# Minibinder variants against an Enterococcus YokE-like PH domain-containing protein

The target was a YokE-like PH domain-containing protein from Enterococcus.

Target sequence: MNDFKQVFSQSQQFLILQAYIDSQLSSDELMNFTLLETVDEIPVVFYSAGVMIIDPAIDLDQFTHVFFPITKLELQQNETNLTLILFDRKLQFQFSEVEETKQVAEDLIYLYSNRE

Starting binder sequence: NRRLFRDPEDLKAELREEAEELLEEILREFPGASLEEIRAYAFKRGRQLMKEKYGGIMYYWYIFVEVLVDLVEEYFANQ

Structure prediction before any mutation:
């Protein structure tokens, strides 16, 4: 596969991901959400209603998701790794520094601790 | 709200200089490349840059893409 065609396909996939998130969240939700990537490069949206785990596109042109309503997060920090526990799933996120990892965890807890 | 819930306009302004430097490097390396080629190279290298600097906080890449798309379109609109 030539390098140009491969790189072009990756850019289209991300634009489709952006459009997908825009289609799933309301205007108010889009004003206060964040997006993390697991160690397996799975996009995870954190917003007021809960957590969306976005399934990778099988053919690079569409997405689906699994949604978890969350009122409190269960997070475990091990140095620069965060593990999010959702019922029967564990999602792992890797960061650059321990203090950054702690701040990420605190921000996520804050999002779901205060509803207003 | 220091890392995850940055104001998008503030973050765009902060990331714009990095996006401009990246675009300049790509244009220098690939003179005569088409809009689509430049956009593709910018996405690949920008993704690497954002992953190295911000790790798993993909929101930075999300905002960077918006900045980068605008810059590439501005460049070709002024040609």

All structures and binding changes described here were predicted by computation, not observed in experiments.

## The N-terminal loop and helix faces

The first mutant combined binder Arg3 to Leu with Glu66 to Met. Loop residue Arg3 had formed a salt bridge with target Glu100, while Glu66 in helix 3 had grazed target Gln18. Predicted binding verdict: greatly worsened. No reliable bound structure emerged to explain why, and the starting design remained the current lead.

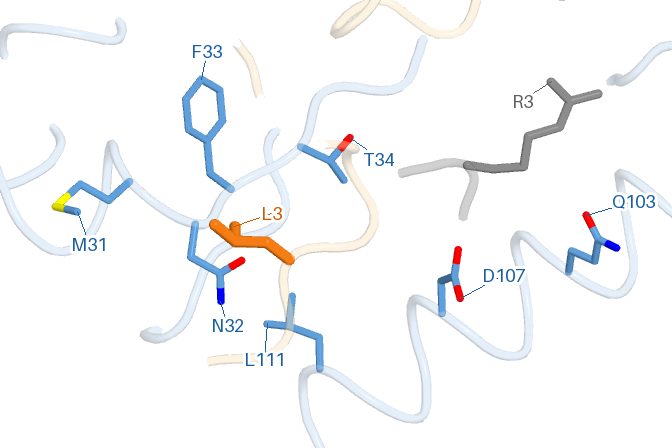
Arg3 to Leu laid onto the earlier pose near target Gln103 and Asp107, with the old side chain gray, the new one orange and target residues blue. Each close-up shows one of several predicted models, with close polar atoms joined by dashes; the description keeps to bonds found in a majority of the models.

Arg3 to Leu was next paired with Trp61 to Ala, in helix 3, where the tryptophan had rested against target Phe14. Predicted affinity increased, and this mutant became the current lead. Leu3 met target Gln103 and made a backbone hydrogen bond with Asp107, while Ala61 only brushed Phe14. Neither mutation could be credited alone, but Met66 now seemed the likelier cause of the previous loss.

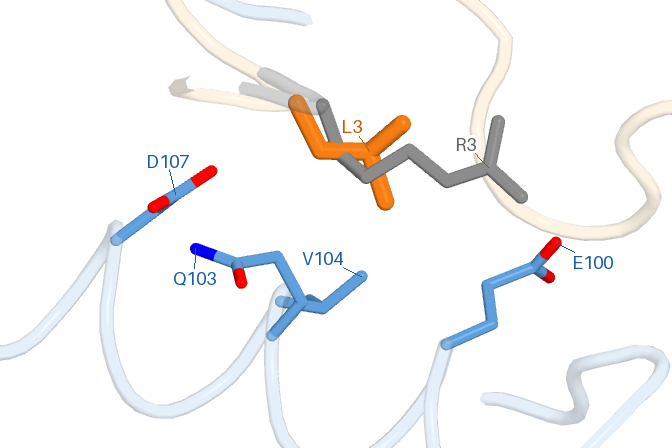
Arg3 to Leu beside target Glu100, Gln103 and Asp107.

Lys44 to Phe, in helix 2, came with Glu66 to Lys. The old residues had touched target Val7 and, faintly, Gln18, respectively. The computed outcome was a large gain, and both mutations were carried forward. Phe44 lay against target Val7 and Gln10, while Lys66 contacted target Gln18 and formed a salt bridge with Asp22. A ring covering the target helix and a positive charge facing an acid could each have helped.

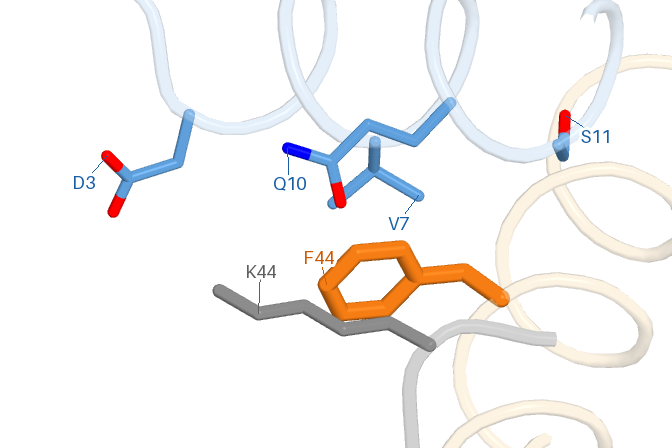
Lys44 to Phe beside target Val7 and Gln10.

## Around the target strand

Asp7 to Trp and Gly56 to Val changed two binder loops. Asp7 had skimmed target Met31, and Gly56 had shared a backbone hydrogen bond with target Glu37. Modelled binding worsened sharply. The complex was uncertain, though valine may have been unable to adopt a backbone shape open to glycine.

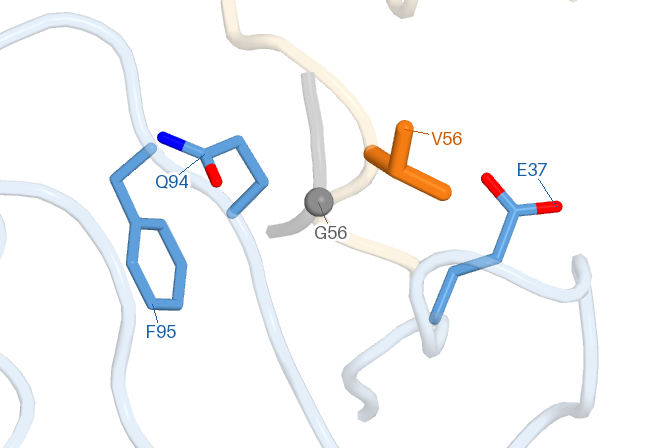
Gly56 to Val laid onto the earlier pose near target Glu37, Gln94 and Phe95.

Met58 to Phe and Tyr59 to Gln altered the start of helix 3. Both old residues had made backbone hydrogen bonds with target Leu35, with Met58 also reaching target Phe14 and Leu17, and Tyr59 covering target Phe33. Predicted affinity fell far below that of the current lead. No dependable pose resulted. A rigid ring may have fitted poorly where methionine could bend, or glutamine may have offered too little nonpolar surface.

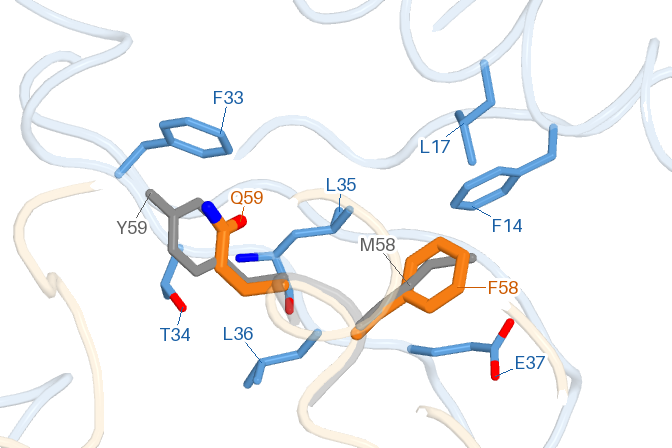
Met58 to Phe and Tyr59 to Gln with target Phe14, Phe33 and Leu35.

Phe5 to Val accompanied Met58 to Ile. Binder Phe5 had nestled among target Phe33, Leu108 and Leu111, and Met58 had run along target Leu35 to Glu37. The predicted outcome was a large loss. The binder's placement was unclear, but either shorter, branched side chain might have left hydrophobic space unfilled.

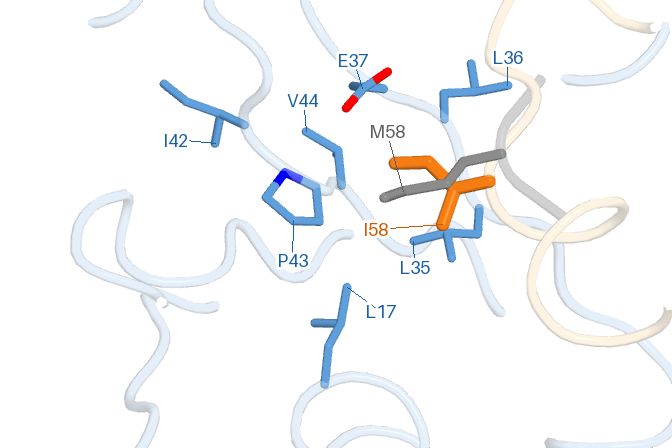
Met58 to Ile laid onto the earlier pose near target Leu17, Leu35 and Pro43.

Ile57 to Leu was tested alone, at a loop position that had touched target Leu36 and Phe95. Computed binding verdict: much worsened. Leu57 kept the Phe95 contact but lost Leu36, although binder Met58 gained target Pro43. Since the two side chains are equal in size, the position of the branch probably mattered.

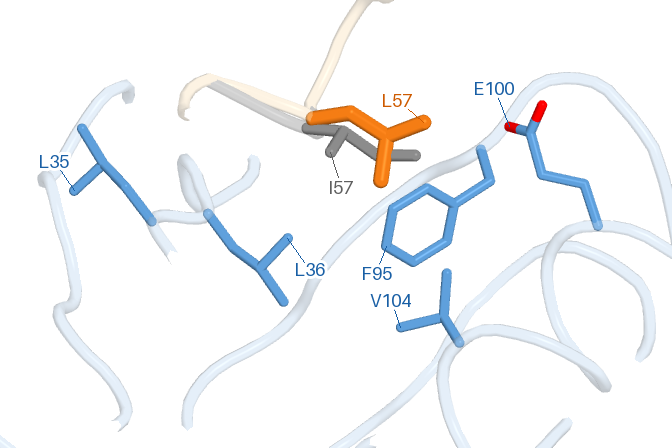
Ile57 to Leu beside target Leu36 and Phe95.

## The helical contacts and their flanks

Phe44 to Thr was combined with Tyr62 to Asn. Phe44 had covered target Val7 and Gln10, while Tyr62 in helix 3 had touched target Gln18 and Phe33 and hydrogen-bonded to Asp22. Expected affinity decreased steeply. There was no trustworthy structure, but two small polar residues plausibly lacked the reach of the rings.

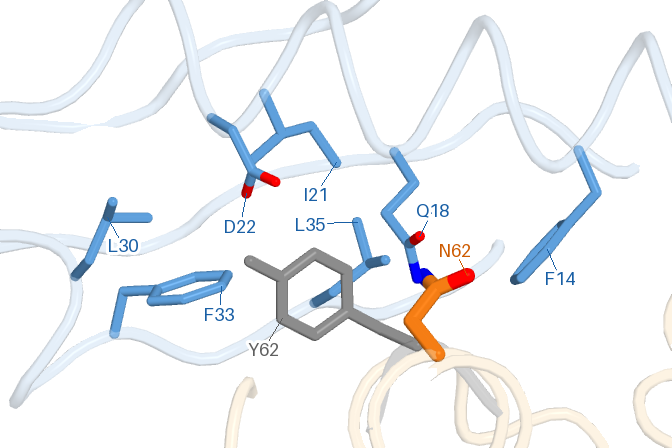
Tyr62 to Asn laid onto the earlier pose near target Gln18, Asp22 and Phe33.

Arg47 to Lys came with Met58 to Val. Both old residues had contacted target Phe14 and Glu37, with Arg47 in helix 2 forming a salt bridge to the latter. The modelled outcome was a heavy loss, with no settled pose. Every Met58 replacement had now fared badly, suggesting a need for its long, flexible chain, although none was tested alone.

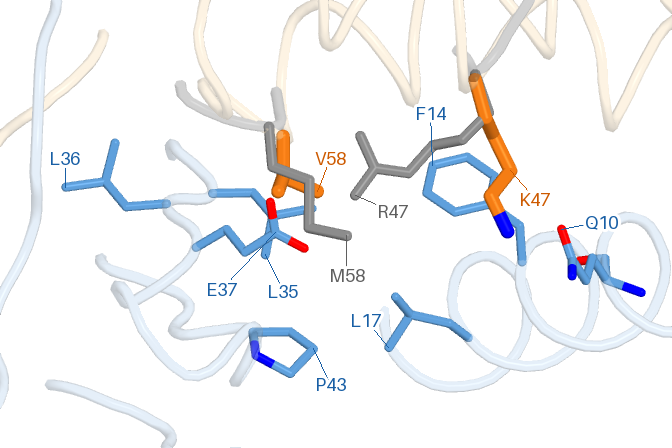
Met58 to Val and Arg47 to Lys laid onto the earlier pose near target Phe14 and Glu37.

In helix 2, Ala40 to Leu was paired with Phe43 to Glu. Ala40 had faced target Phe4 and Phe8, and Phe43 had touched target Leu15. Predicted binding worsened greatly. The model could not place the binder with confidence, and a charge beside nonpolar Leu15 was one possible cause.

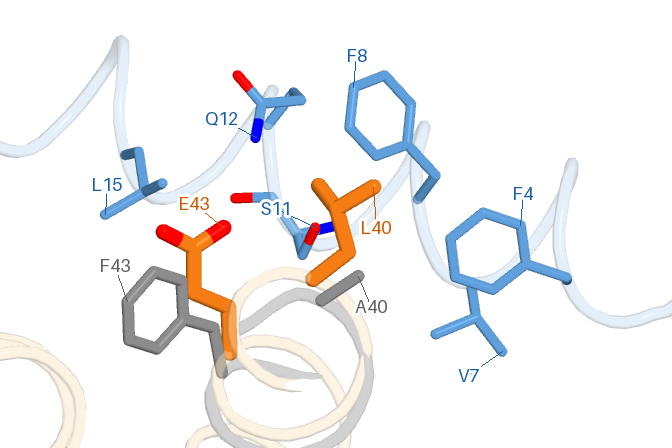
Ala40 to Leu and Phe43 to Glu laid onto the earlier pose near target Phe4, Phe8 and Leu15.

Phe5 to Tyr and Ala61 to Val followed. Phe5 had occupied the patch around target Phe33 and Leu111, and Ala61 had sat against target Phe14 in the current lead. Computed affinity decreased sharply. Without a reliable complex, a buried hydroxyl at position 5 and a poorly fitting branch at 61 remained only guesses.

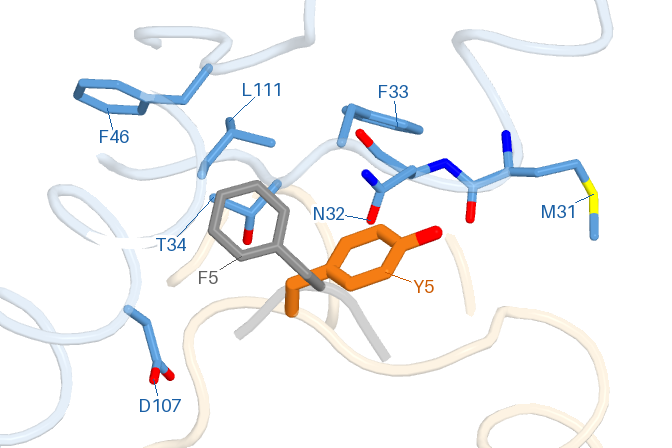
Phe5 to Tyr laid onto the earlier pose near target Phe33, Asp107 and Leu111.

Glu36 to Asp and Tyr41 to Arg both lay in helix 2. Glu36 had touched target Phe8, and Tyr41 had covered target Phe4 and Val7. The predicted outcome against the current lead was a loss. Asp36 made no lasting contact and Arg41 only grazed Phe4 and Val7, which probably left this hydrophobic face less well covered.

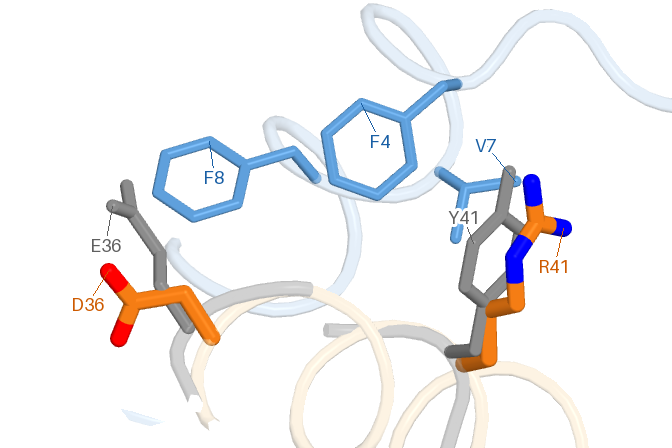
Tyr41 to Arg and Glu36 to Asp with target Phe4, Val7 and Phe8.

Arg47 to Leu was joined by Lys51 to His, further along helix 2. Both old residues had formed salt bridges with target Glu37, and Lys51 another with target Glu41. Modelled binding verdict: far worse. No convincing pose emerged, but removing positive charge opposite two acids was a plausible reason.

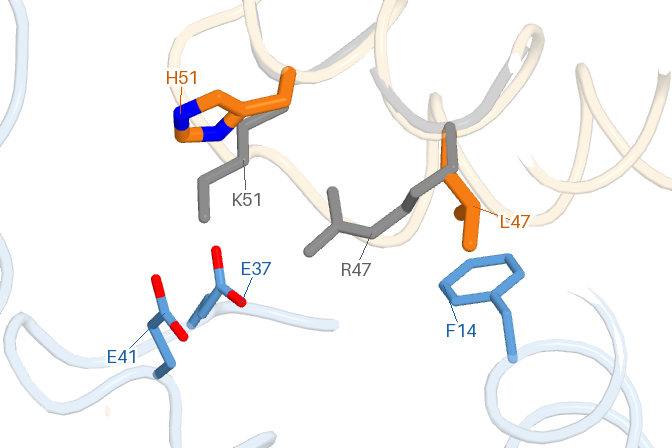
Arg47 to Leu and Lys51 to His laid onto the earlier pose near target Glu37 and Glu41.

Phe43 to Val was a single mutation at the binder residue resting on target Leu15. Predicted affinity increased, and the mutant became the current lead. Val43 touched target Ser11, Phe14 and Leu15, and binder Ala40 and Phe44 gained backbone hydrogen bonds to Ser11. The smaller side chain may have let the helices settle together, although binder Ala61 and Lys66 lost contact with target Phe14 and Gln18, respectively.

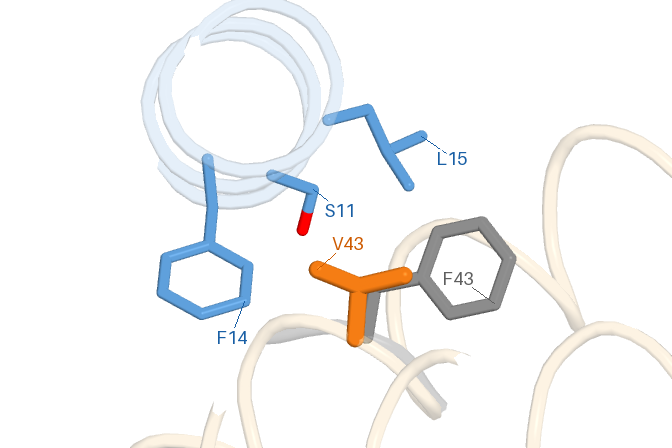
Phe43 to Val beside target Ser11, Phe14 and Leu15.

## The N-terminal segments of both chains

Leu4 to His and Phe5 to Val changed the binder's first loop. Both old residues had contacted target Thr34, Asp107 and Leu108. The computed outcome was a large loss. The bound arrangement was uncertain, but the result fitted a need for bulky nonpolar residues between the target's strand and helix.

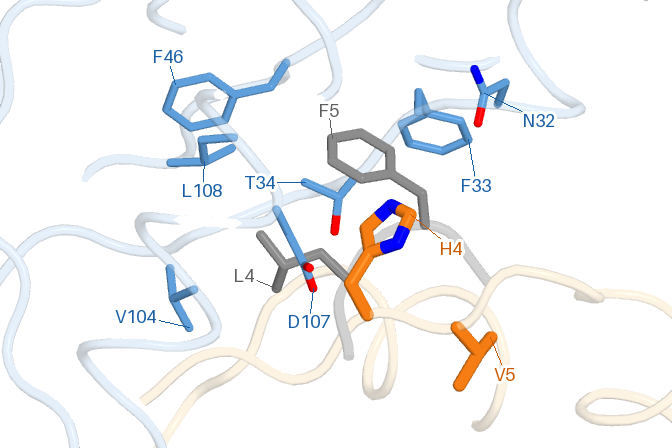
Leu4 to His and Phe5 to Val laid onto the earlier pose near target Thr34, Val104 and Leu108.

Phe44 to Ala changed the binder side chain that had lain across target Val7 and Gln10. Predicted binding worsened severely, leaving no credible pose. As the only mutation, it implied that a methyl group could not replace the ring's packing.

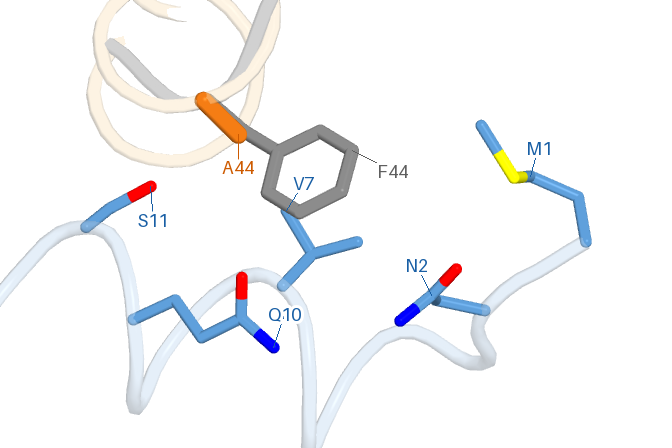
Phe44 to Ala laid onto the earlier pose near target Val7, Gln10 and Ser11.

Phe44 to Tyr added a hydroxyl to that same ring over target Val7 and Gln10. Expected affinity was roughly maintained, and the current lead kept Phe44. Tyr44 preserved the existing contacts and added a hydrogen bond to target Asn2, which perhaps brought little because it competed with water.

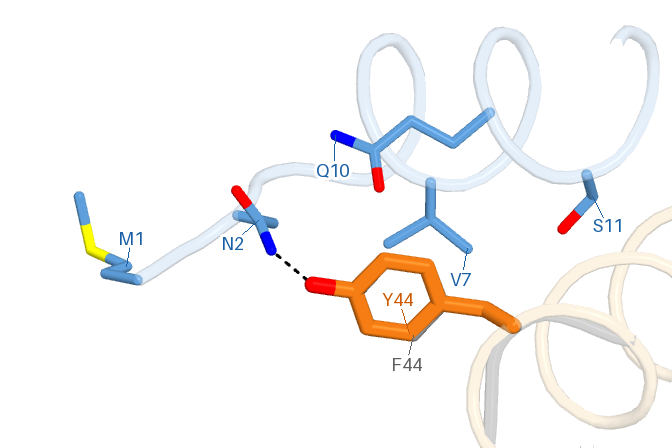
Phe44 to Tyr beside target Asn2, Val7 and Gln10.

Ala40 to Ile came with Lys66 to Asn. Ala40 had touched target Phe4 and Phe8, and Lys66 had paired with target Asp22. The predicted outcome was a wash, and neither mutation was kept. Ile40 added contacts with target Val7, Ser11 and Gln12, while Asn66 traded the salt bridge for a hydrogen bond to target Gln18. The effects may have cancelled, or both may have been small.

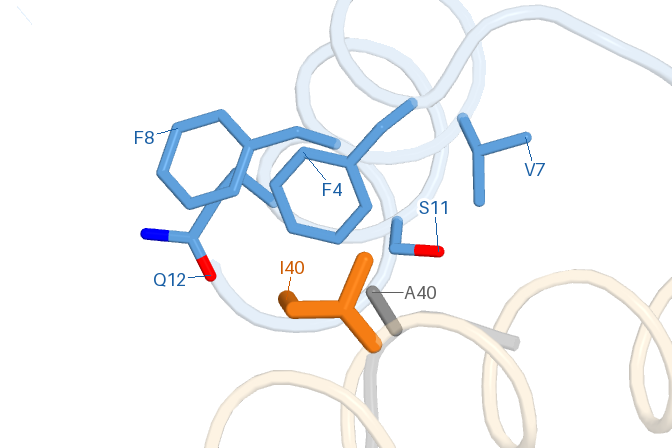
Ala40 to Ile beside target Phe4, Val7, Phe8 and Gln12.

Phe44 to Met placed a flexible nonpolar chain where the ring had met target Val7 and Gln10. Computed binding verdict: greatly worsened. No reliable structure was obtained, but alongside the alanine and tyrosine results, this suggested that a flat aromatic surface mattered more than hydrophobicity alone.

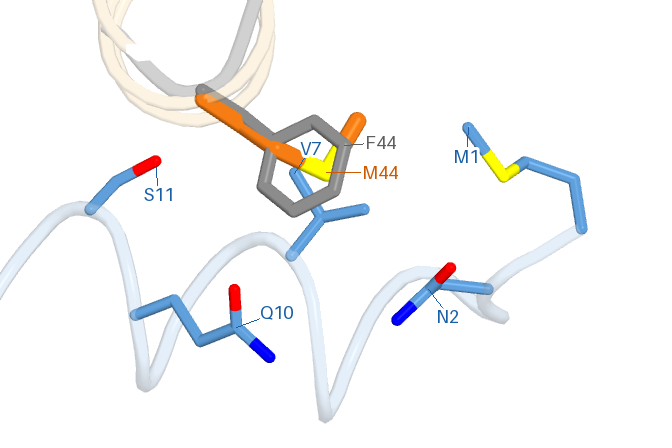
Phe44 to Met laid onto the earlier pose near target Val7, Gln10 and Ser11.

## The whole interface

The best design carried Arg3 to Leu, Phe43 to Val, Lys44 to Phe, Trp61 to Ala and Glu66 to Lys, and was predicted to bind far better than the start.

Final binder sequence: NRLLFRDPEDLKAELREEAEELLEEILREFPGASLEEIRAYAVFRGRQLMKEKYGGIMYYAYIFVKVLVDLVEEYFANQ

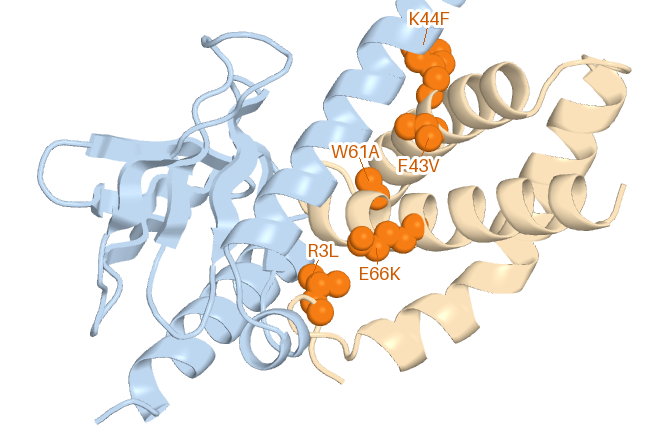
The final complex, with the target pale blue, the binder pale orange and side chains that differ from the start as orange spheres.

Against the target's first helix, the predictions favored an aromatic ring at binder position 44 and a compact nonpolar valine at 43. Beside target Leu36, they favored isoleucine over leucine at 57. These preferences were the clearest, because single mutations isolated them.

Paired mutations gave more tentative support to hydrophobic binder Leu4 and Phe5 near target Leu108, and to binder Gly56, Met58 and Tyr59, whose backbones bonded to the target strand. They also supported tyrosines at binder positions 41 and 62, and positive residues at 47 and 51 near target Glu37 and Glu41. Binder Lys66 suited target Asp22, although asparagine was tolerated there alongside Ile40.

The predictions argued against shrinking the hydrophobic anchors at binder positions 5 and 58, giving up the ring at 44, replacing Gly56 with a branched residue, or placing charges at 41 and 43 against the target's nonpolar helix face.